# Nanobody mutations against a Mytilus UspA domain-containing protein

The target is a UspA domain-containing protein from Mytilus.

Target sequence: MAGTGKLVLISVDGSKHADYALEFYAKQIKAPGDKLTLLHIPQLYSMKDASPGIMQDLMQKMKAGADEMKARYVAKMAELGLQGDVQIGFGDPGEQICAFAAKTHAAIIIMGTRGLGAIRRTIMGSVSDYVLHHSHVPVLICHN

Starting nanobody, numbered sequentially along the chain: EVQLVESGGGLVQAGGSLRLSCVASGIISSLHGQAWYRQPPGNERDWVATIIAGITFYADSVKGRFTVSRDNAKNTLYLQMNSLEPEDTATYYCWDQRSEIWGQGTLVTVSS

Co-folded model of the target and the binder:
Amino acid sequence: MAGTGKLVLISVDGSKHADYALEFYAKQIKAPGDKLTLLHIPQLYSMKDASPGIMQDLMQKMKAGADEMKARYVAKMAELGLQGDVQIGFGDPGEQICAFAAKTHAAIIIMGTRGLGAIRRTIMGSVSDYVLHHSHVPVLICHN
Amino acid sequence: EVQLVESGGGLVQAGGSLRLSCVASGIISSLHGQAWYRQPPGNERDWVATIIAGITFYADSVKGRFTVSRDNAKNTLYLQMNSLEPEDTATYYCWDQRSEIWGQGTLVTVSS
């Protein structure tokens, strides 16, 4: 029985690509002692011209969406037999993923995408492309 | 059934090197993770290194000193350990994700 395992960071966004990455981890990478964190960074809309009432409404919608994403991935992990934490980050997704990985000492970042091989590197999502080129820890890009 | 047999352990002075081998008797898929763990005396097994699909990653305590690799033709997993320190003293185990099988372990003792 393992005491200390690897910390695994998986970026998730509700897409089929993120779901595939999580399934790949469960079936082919998961190992004794793993600490799993799923990180979701919501898309931010411009709010600079919003009135106070509109701003409050947008913040409530962002919170509700984040709560729904958390619940979705908690359920998905249970379906896959995984235990882990779902974290919500804010800011530029690529930068936040790299910063979170460094701060937590993640051993690996796992991401879904349209894939390096299937949809070419120029059509790989901008977030996964940024992480691949800026991460100080290994990055596994999963594609179907 | 997969069986995993580690070898290459022994007594070494601090600063020295050892190479561990883990020979598998059965199908080991490079698309599933293989890993090294270690169990220091009186402690739990701690993760050391993983290899999957040519990607390697390491615990912070061994990064830069240890290298995991695989020879698919020989069905063998390796751990090259350099710049060994007394705190690296442990029984080292290999583990295969697909089969969830552990090896029996090989003892590494690093003297100061």

Every structure and binding effect described here is a computer prediction rather than a measurement.

## Trial 1: W95F

Is the W95F variant predicted to be a weaker or stronger partner for the target?

Result: Far weaker than the starting design, it appears. Trp95, in the binder's CDR3, rests against the target's Ala31 and Pro32. With phenylalanine there, no reliable bound arrangement emerges. The smaller ring may cover too little of this target loop. The starting design remains the current lead.

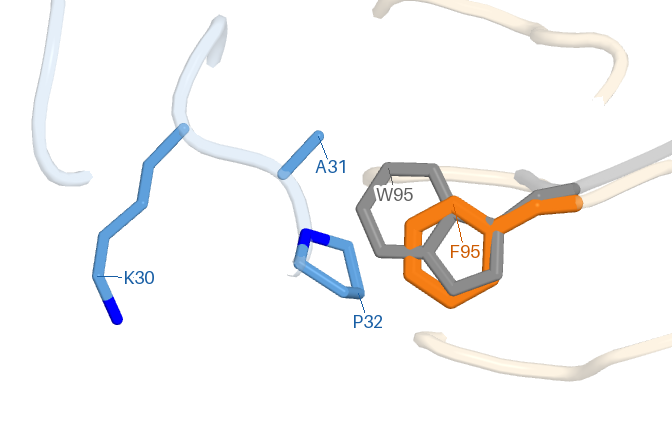
W95F beside target Lys30, Ala31 and Pro32, with the old side chain in gray, the new one in orange and target residues in blue. Only one of the repeated predictions is pictured each time, with dashes for its possible hydrogen bonds; some don't hold up in repeat predictions, and the text doesn't count them.

## Trial 2: I55L

Is predicted binding impaired by I55L?

Result: Not at all; it's enhanced in the model. At this CDR2 position, isoleucine and leucine both lie against Leu140 on a target strand, so the contacts do not explain the gain. The mutation is carried forward into the current lead.

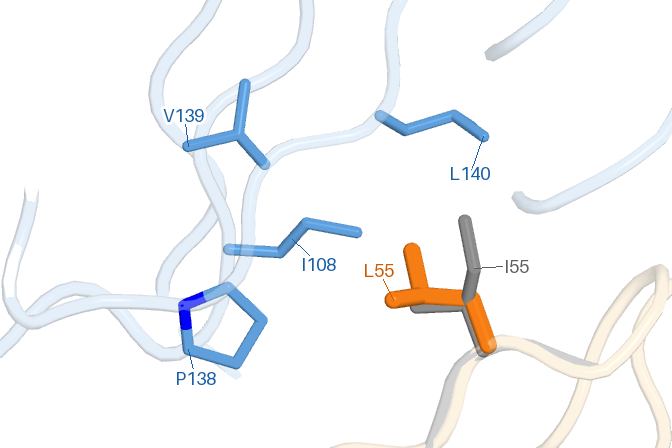
I55L near target Ile108, Pro138, Val139 and Leu140.

## Trial 3: G33A

Does G33A sacrifice computed binding strength?

Result: No, predicted strength improves. Gly33 in CDR1 shares a backbone-to-backbone hydrogen bond with target Gln28. Alanine keeps that bond and adds contact with target Ile29, probably a good nonpolar match for its methyl group. The gain comes despite losses elsewhere: binder Tyr37 leaves target Ala2, binder Ile52 leaves target Gln28, and binder Asp46 gives up its hydrogen bond to the side chain of target Thr4. The current lead becomes G33A/I55L.

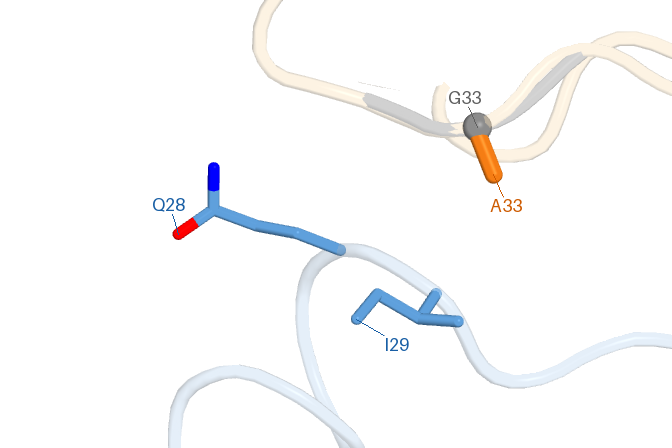
G33A with target Gln28 and Ile29.

## Trial 4: H32V

Is the H32V variant expected to be a weaker or stronger partner?

Result: Much weaker, the prediction suggests. His32 in CDR1 leans on Gln28 in a target helix, whereas the valine variant cannot be placed on the target with confidence. A nonpolar side chain that branches next to the backbone may be a poor fit beside this polar residue. His32 stays.

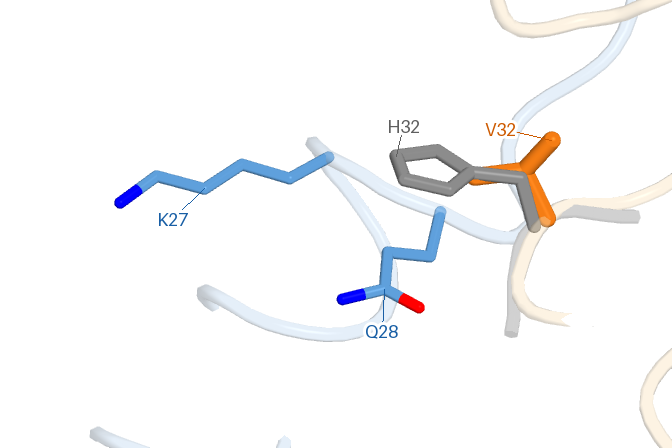
H32V next to target Lys27 and Gln28.

## Trial 5: L55S

Is modelled binding impaired by L55S?

Result: Yes, it is predicted to be severely impaired. Binder Leu55 makes a hydrophobic contact with target Leu140, and with serine the model finds no convincing complex. Serine is probably too small and polar for this surface. The current lead keeps leucine.

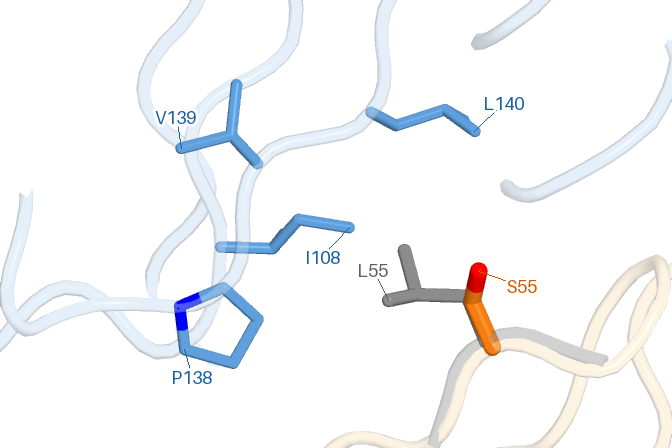
L55S, laid onto the earlier design's pose, with target Ile108, Pro138, Val139 and Leu140.

## Trial 6: I52M

Does I52M sacrifice predicted binding strength?

Result: Yes, strength is sacrificed in the model. Ile52 in CDR2 sits against target Phe24 and Ile29, and methionine keeps both while also reaching target Leu140. Binder Asp46 regains its hydrogen bond to target Thr4, but binder Phe57 loses contact with target Ala107. The longer, more flexible side chain may cost more to hold in place than its reach repays. The mutation is dropped.

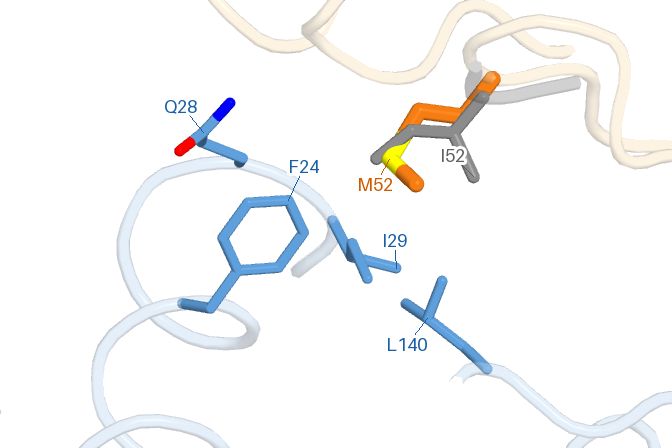
I52M among target Phe24, Gln28, Ile29 and Leu140.

## Trial 7: H32N

Does H32N make a weaker or stronger partner in the model?

Result: Apparently neither. Asparagine rests against target Gln28 as the binder's histidine does. Both side chains are polar and end in a flat group, which may be why asparagine is tolerated where valine is not. The current lead is unchanged.

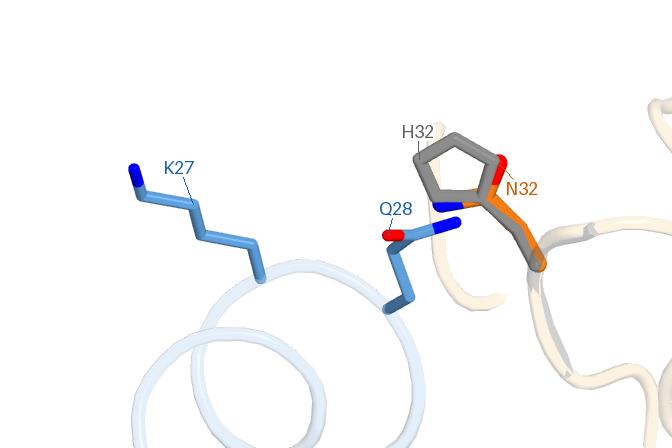
H32N beside target Lys27 and Gln28.

## Trial 8: F57V

Is computed binding impaired by F57V?

Result: Not at all; it's predicted to be enhanced. Phe57 in CDR2 spans target Lys6, Ala107, Ile108 and Pro138. Valine gives up the lysine and keeps the nonpolar partners.

The surrounding contacts shift too. Binder Leu55 gains target Pro138, and binder Asp46 recovers its hydrogen bond to target Thr4. Meanwhile binder Ile52 parts from target Phe24, and binder Asp60 loses its hydrogen bond to target His105. A compact side chain may let CDR2 settle more comfortably on the hydrophobic patch. The current lead becomes G33A/I55L/F57V.

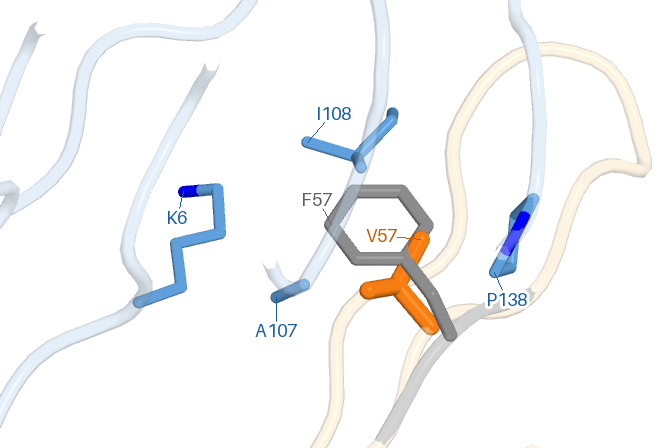
F57V with target Lys6, Ala107, Ile108 and Pro138.

## Trial 9: L55V

Is L55V expected to sacrifice binding strength?

Result: No, predicted strength is preserved. Binder Leu55 now nestles against target Ile108, Pro138 and Leu140, while the shorter valine only grazes these and Val139. Set beside the serine result, this suggests that nonpolar character matters more here than close contact. Leucine is retained.

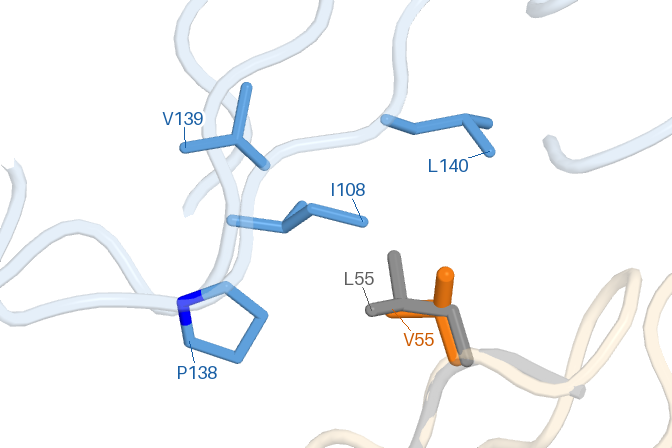
L55V facing target Ile108, Pro138, Val139 and Leu140.

## Trial 10: V57I

Is the V57I variant modelled as a weaker or stronger partner?

Result: Neither, it seems. Like the binder's valine, isoleucine contacts target Ile108 and Pro138, but it trades target Ala107 for Lys6. Binder Asp46 also loses its hydrogen bond to the side chain of target Thr4. There appears to be room for an extra carbon, though no benefit from it, and Val57 stays.

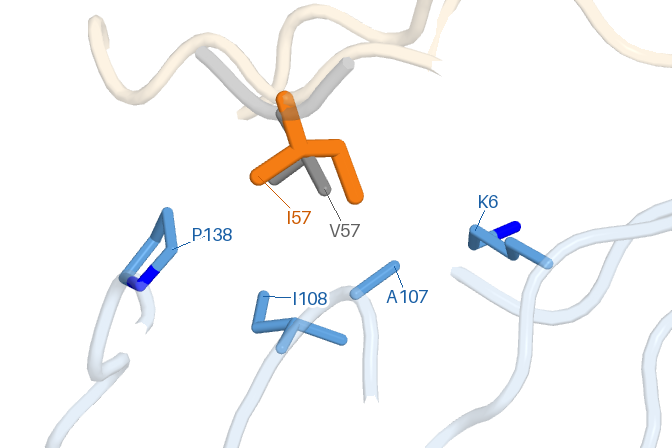
V57I near target Lys6, Ala107, Ile108 and Pro138.

## Trial 11: I52V

Is predicted binding impaired by I52V?

Result: No, it's preserved in the model. Binder Ile52 presses on target Ile29, which valine only just reaches. Since methionine fares worse, a compact branched side chain may count for more here than extra contact. The current lead keeps Ile52.

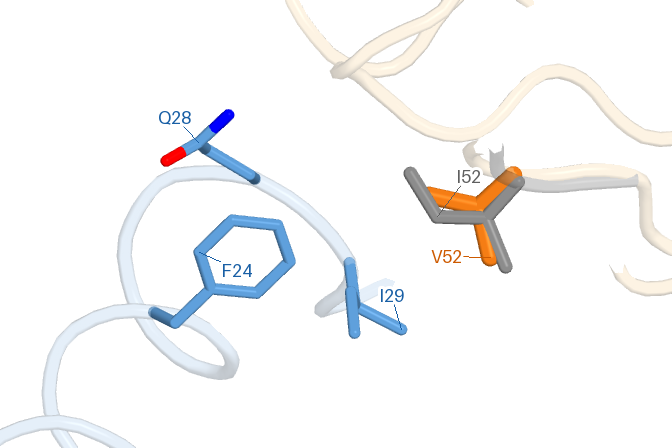
I52V with target Phe24, Gln28 and Ile29.

## Trial 12: T56V

Does T56V sacrifice modelled binding strength?

Result: No, computed strength is about the same. Thr56 in CDR2 merely brushes target Pro138, and so does valine. Exchanging a hydroxyl for a methyl group probably matters little at the margin of the interface. The mutation is not carried forward.

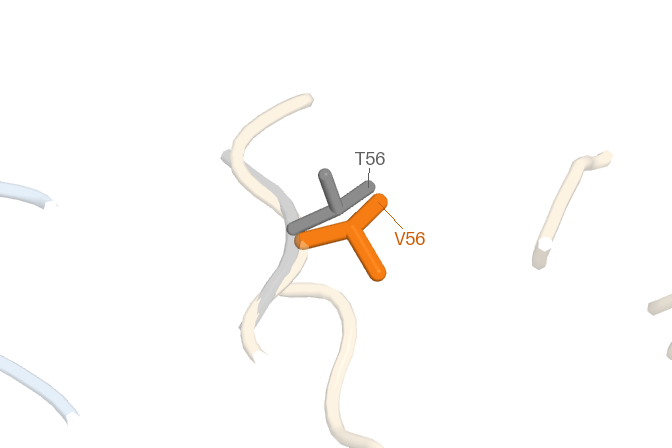
T56V, with no target residue close enough to be drawn.

## Trial 13: L31P

Is the L31P variant predicted to be a weaker or stronger partner?

Result: Apparently neither. The backbone of Leu31 in CDR1 forms a hydrogen bond to target Gln28. Proline, which has no backbone NH, lacks that bond and makes only glancing contact with target Phe24 and Gln28. The bond therefore seems dispensable. Leu31 remains in the current lead.

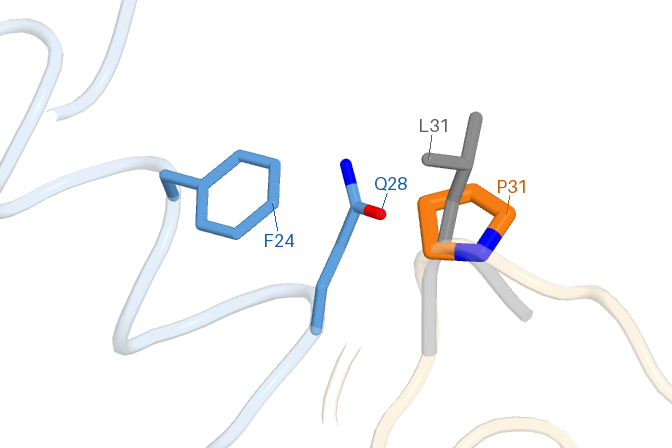
L31P beside target Phe24 and Gln28.

## Trial 14: L55F

Is binding expected to be impaired by L55F?

Result: No, it's predicted to be preserved. Phenylalanine keeps the binder leucine's contacts with target Ile108, Pro138 and Leu140 and adds Val139. Binder Ile52 also regains target Phe24 and Gln28. The patch seems to accept a larger hydrophobic group, yet the added contacts bring no clear advantage. Leu55 stays.

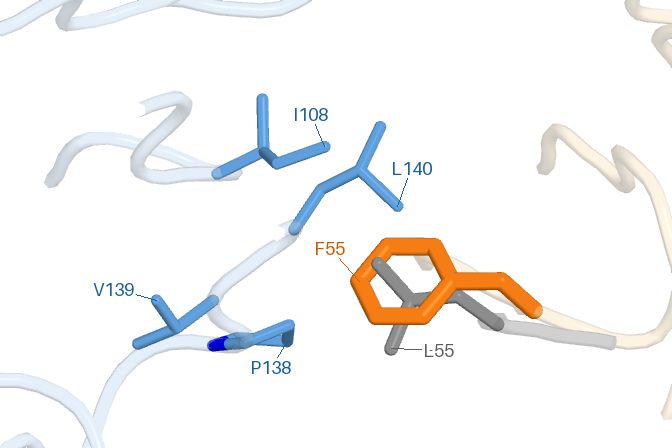
L55F with target Ile108, Pro138, Val139 and Leu140.

## Trial 15: L31V

Does L31V sacrifice computed binding strength?

Result: No, predicted strength holds. Valine keeps the hydrogen bond that binder Leu31 makes through its backbone to target Gln28. Together with the proline result, this suggests that the side chain here contributes little. The current lead is unchanged.

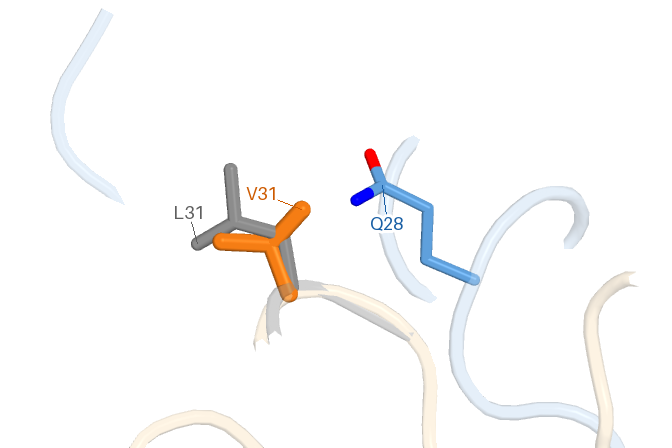
L31V next to target Gln28.

## Trial 16: V57T

Does V57T make a weaker or stronger partner in the model?

Result: Neither, it appears. Threonine retains the binder valine's contacts with target Ala107 and Pro138, loses Ile108, and adds a hydrogen bond to the Ala107 backbone. Binder Asp60 also recovers its bond to target His105. Threonine is shaped much like valine, and the polar gains may offset the lost hydrophobic contact. Val57 is retained.

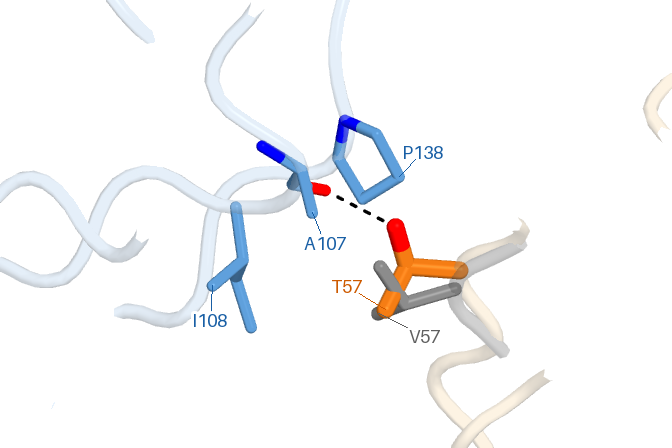
V57T near target Ala107, Ile108 and Pro138.

## Trial 17: Q97E

Is modelled binding impaired by Q97E?

Result: Yes, it is predicted to be greatly impaired. Gln97 in CDR3 forms a hydrogen bond to the backbone of target Lys27 and lies against target Gln28 and Ile29. The glutamate variant yields no dependable binding geometry. Glutamine's amide can donate a hydrogen bond to a backbone carbonyl, whereas charged glutamate cannot and is probably repelled by the carbonyls at this helix end. Gln97 stays.

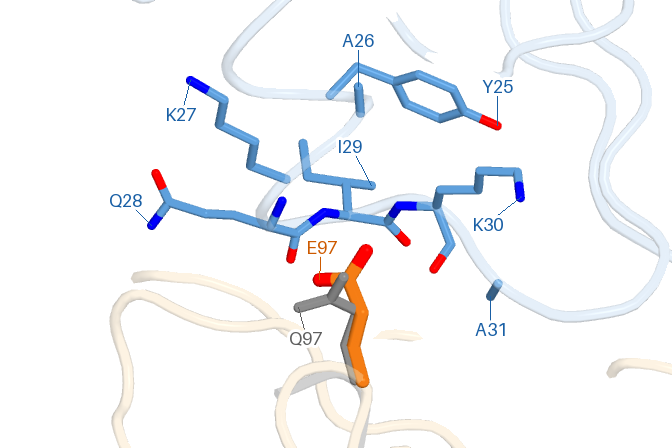
Q97E, laid onto the earlier design's pose, with target residues Tyr25 through Ala31.

## The resulting design

The best design overall is G33A/I55L/F57V. It is predicted to be a far better binder than the starting nanobody, and its interface is modelled with confidence.

Final sequence: EVQLVESGGGLVQAGGSLRLSCVASGIISSLHAQAWYRQPPGNERDWVATIIAGLTVYADSVKGRFTVSRDNAKNTLYLQMNSLEPEDTATYYCWDQRSEIWGQGTLVTVSS

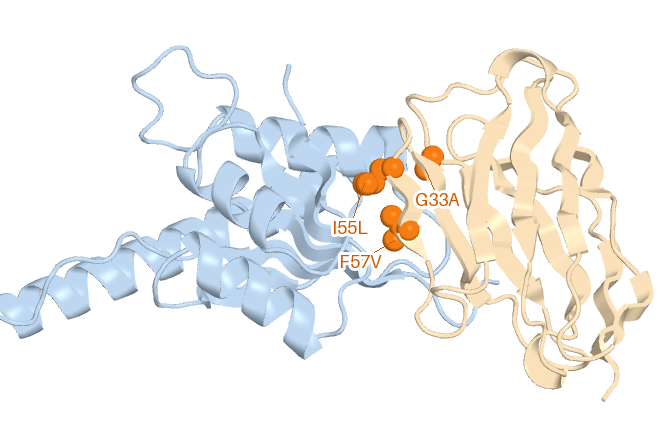
The whole final complex, with the target in pale blue, the binder in pale orange and the G33A/I55L/F57V side chains as orange spheres.

## What does this target want from a binder?

At the target's Lys27 to Pro32 stretch, the predictions favor a binder with tryptophan's large ring at 95, glutamine's neutral amide at 97, alanine over glycine at 33, and polar histidine or asparagine at 32.

On the target's hydrophobic patch of Ala107, Ile108, Pro138 and Leu140, they favor a nonpolar side chain at binder position 55. Leucine improves on isoleucine, and valine and phenylalanine match it in the later background. Binder position 57 suits a compact branched residue (valine, isoleucine or threonine), and position 52, by target Ile29, suits isoleucine or valine. Binder positions 31 and 56 tolerate the changes tried.

The binder's framework also takes part, with Glu44 to Trp47 running along target Gly3 to Lys6, and binder Tyr37 and Trp102 meeting target Pro32, although no trial tests these positions.

In the binder, the predictions argue most strongly against phenylalanine at 95, glutamate at 97, valine at 32 and serine at 55. They also disfavor methionine at 52 and bulky phenylalanine at 57, even though both reach more of the target than the residues preferred there.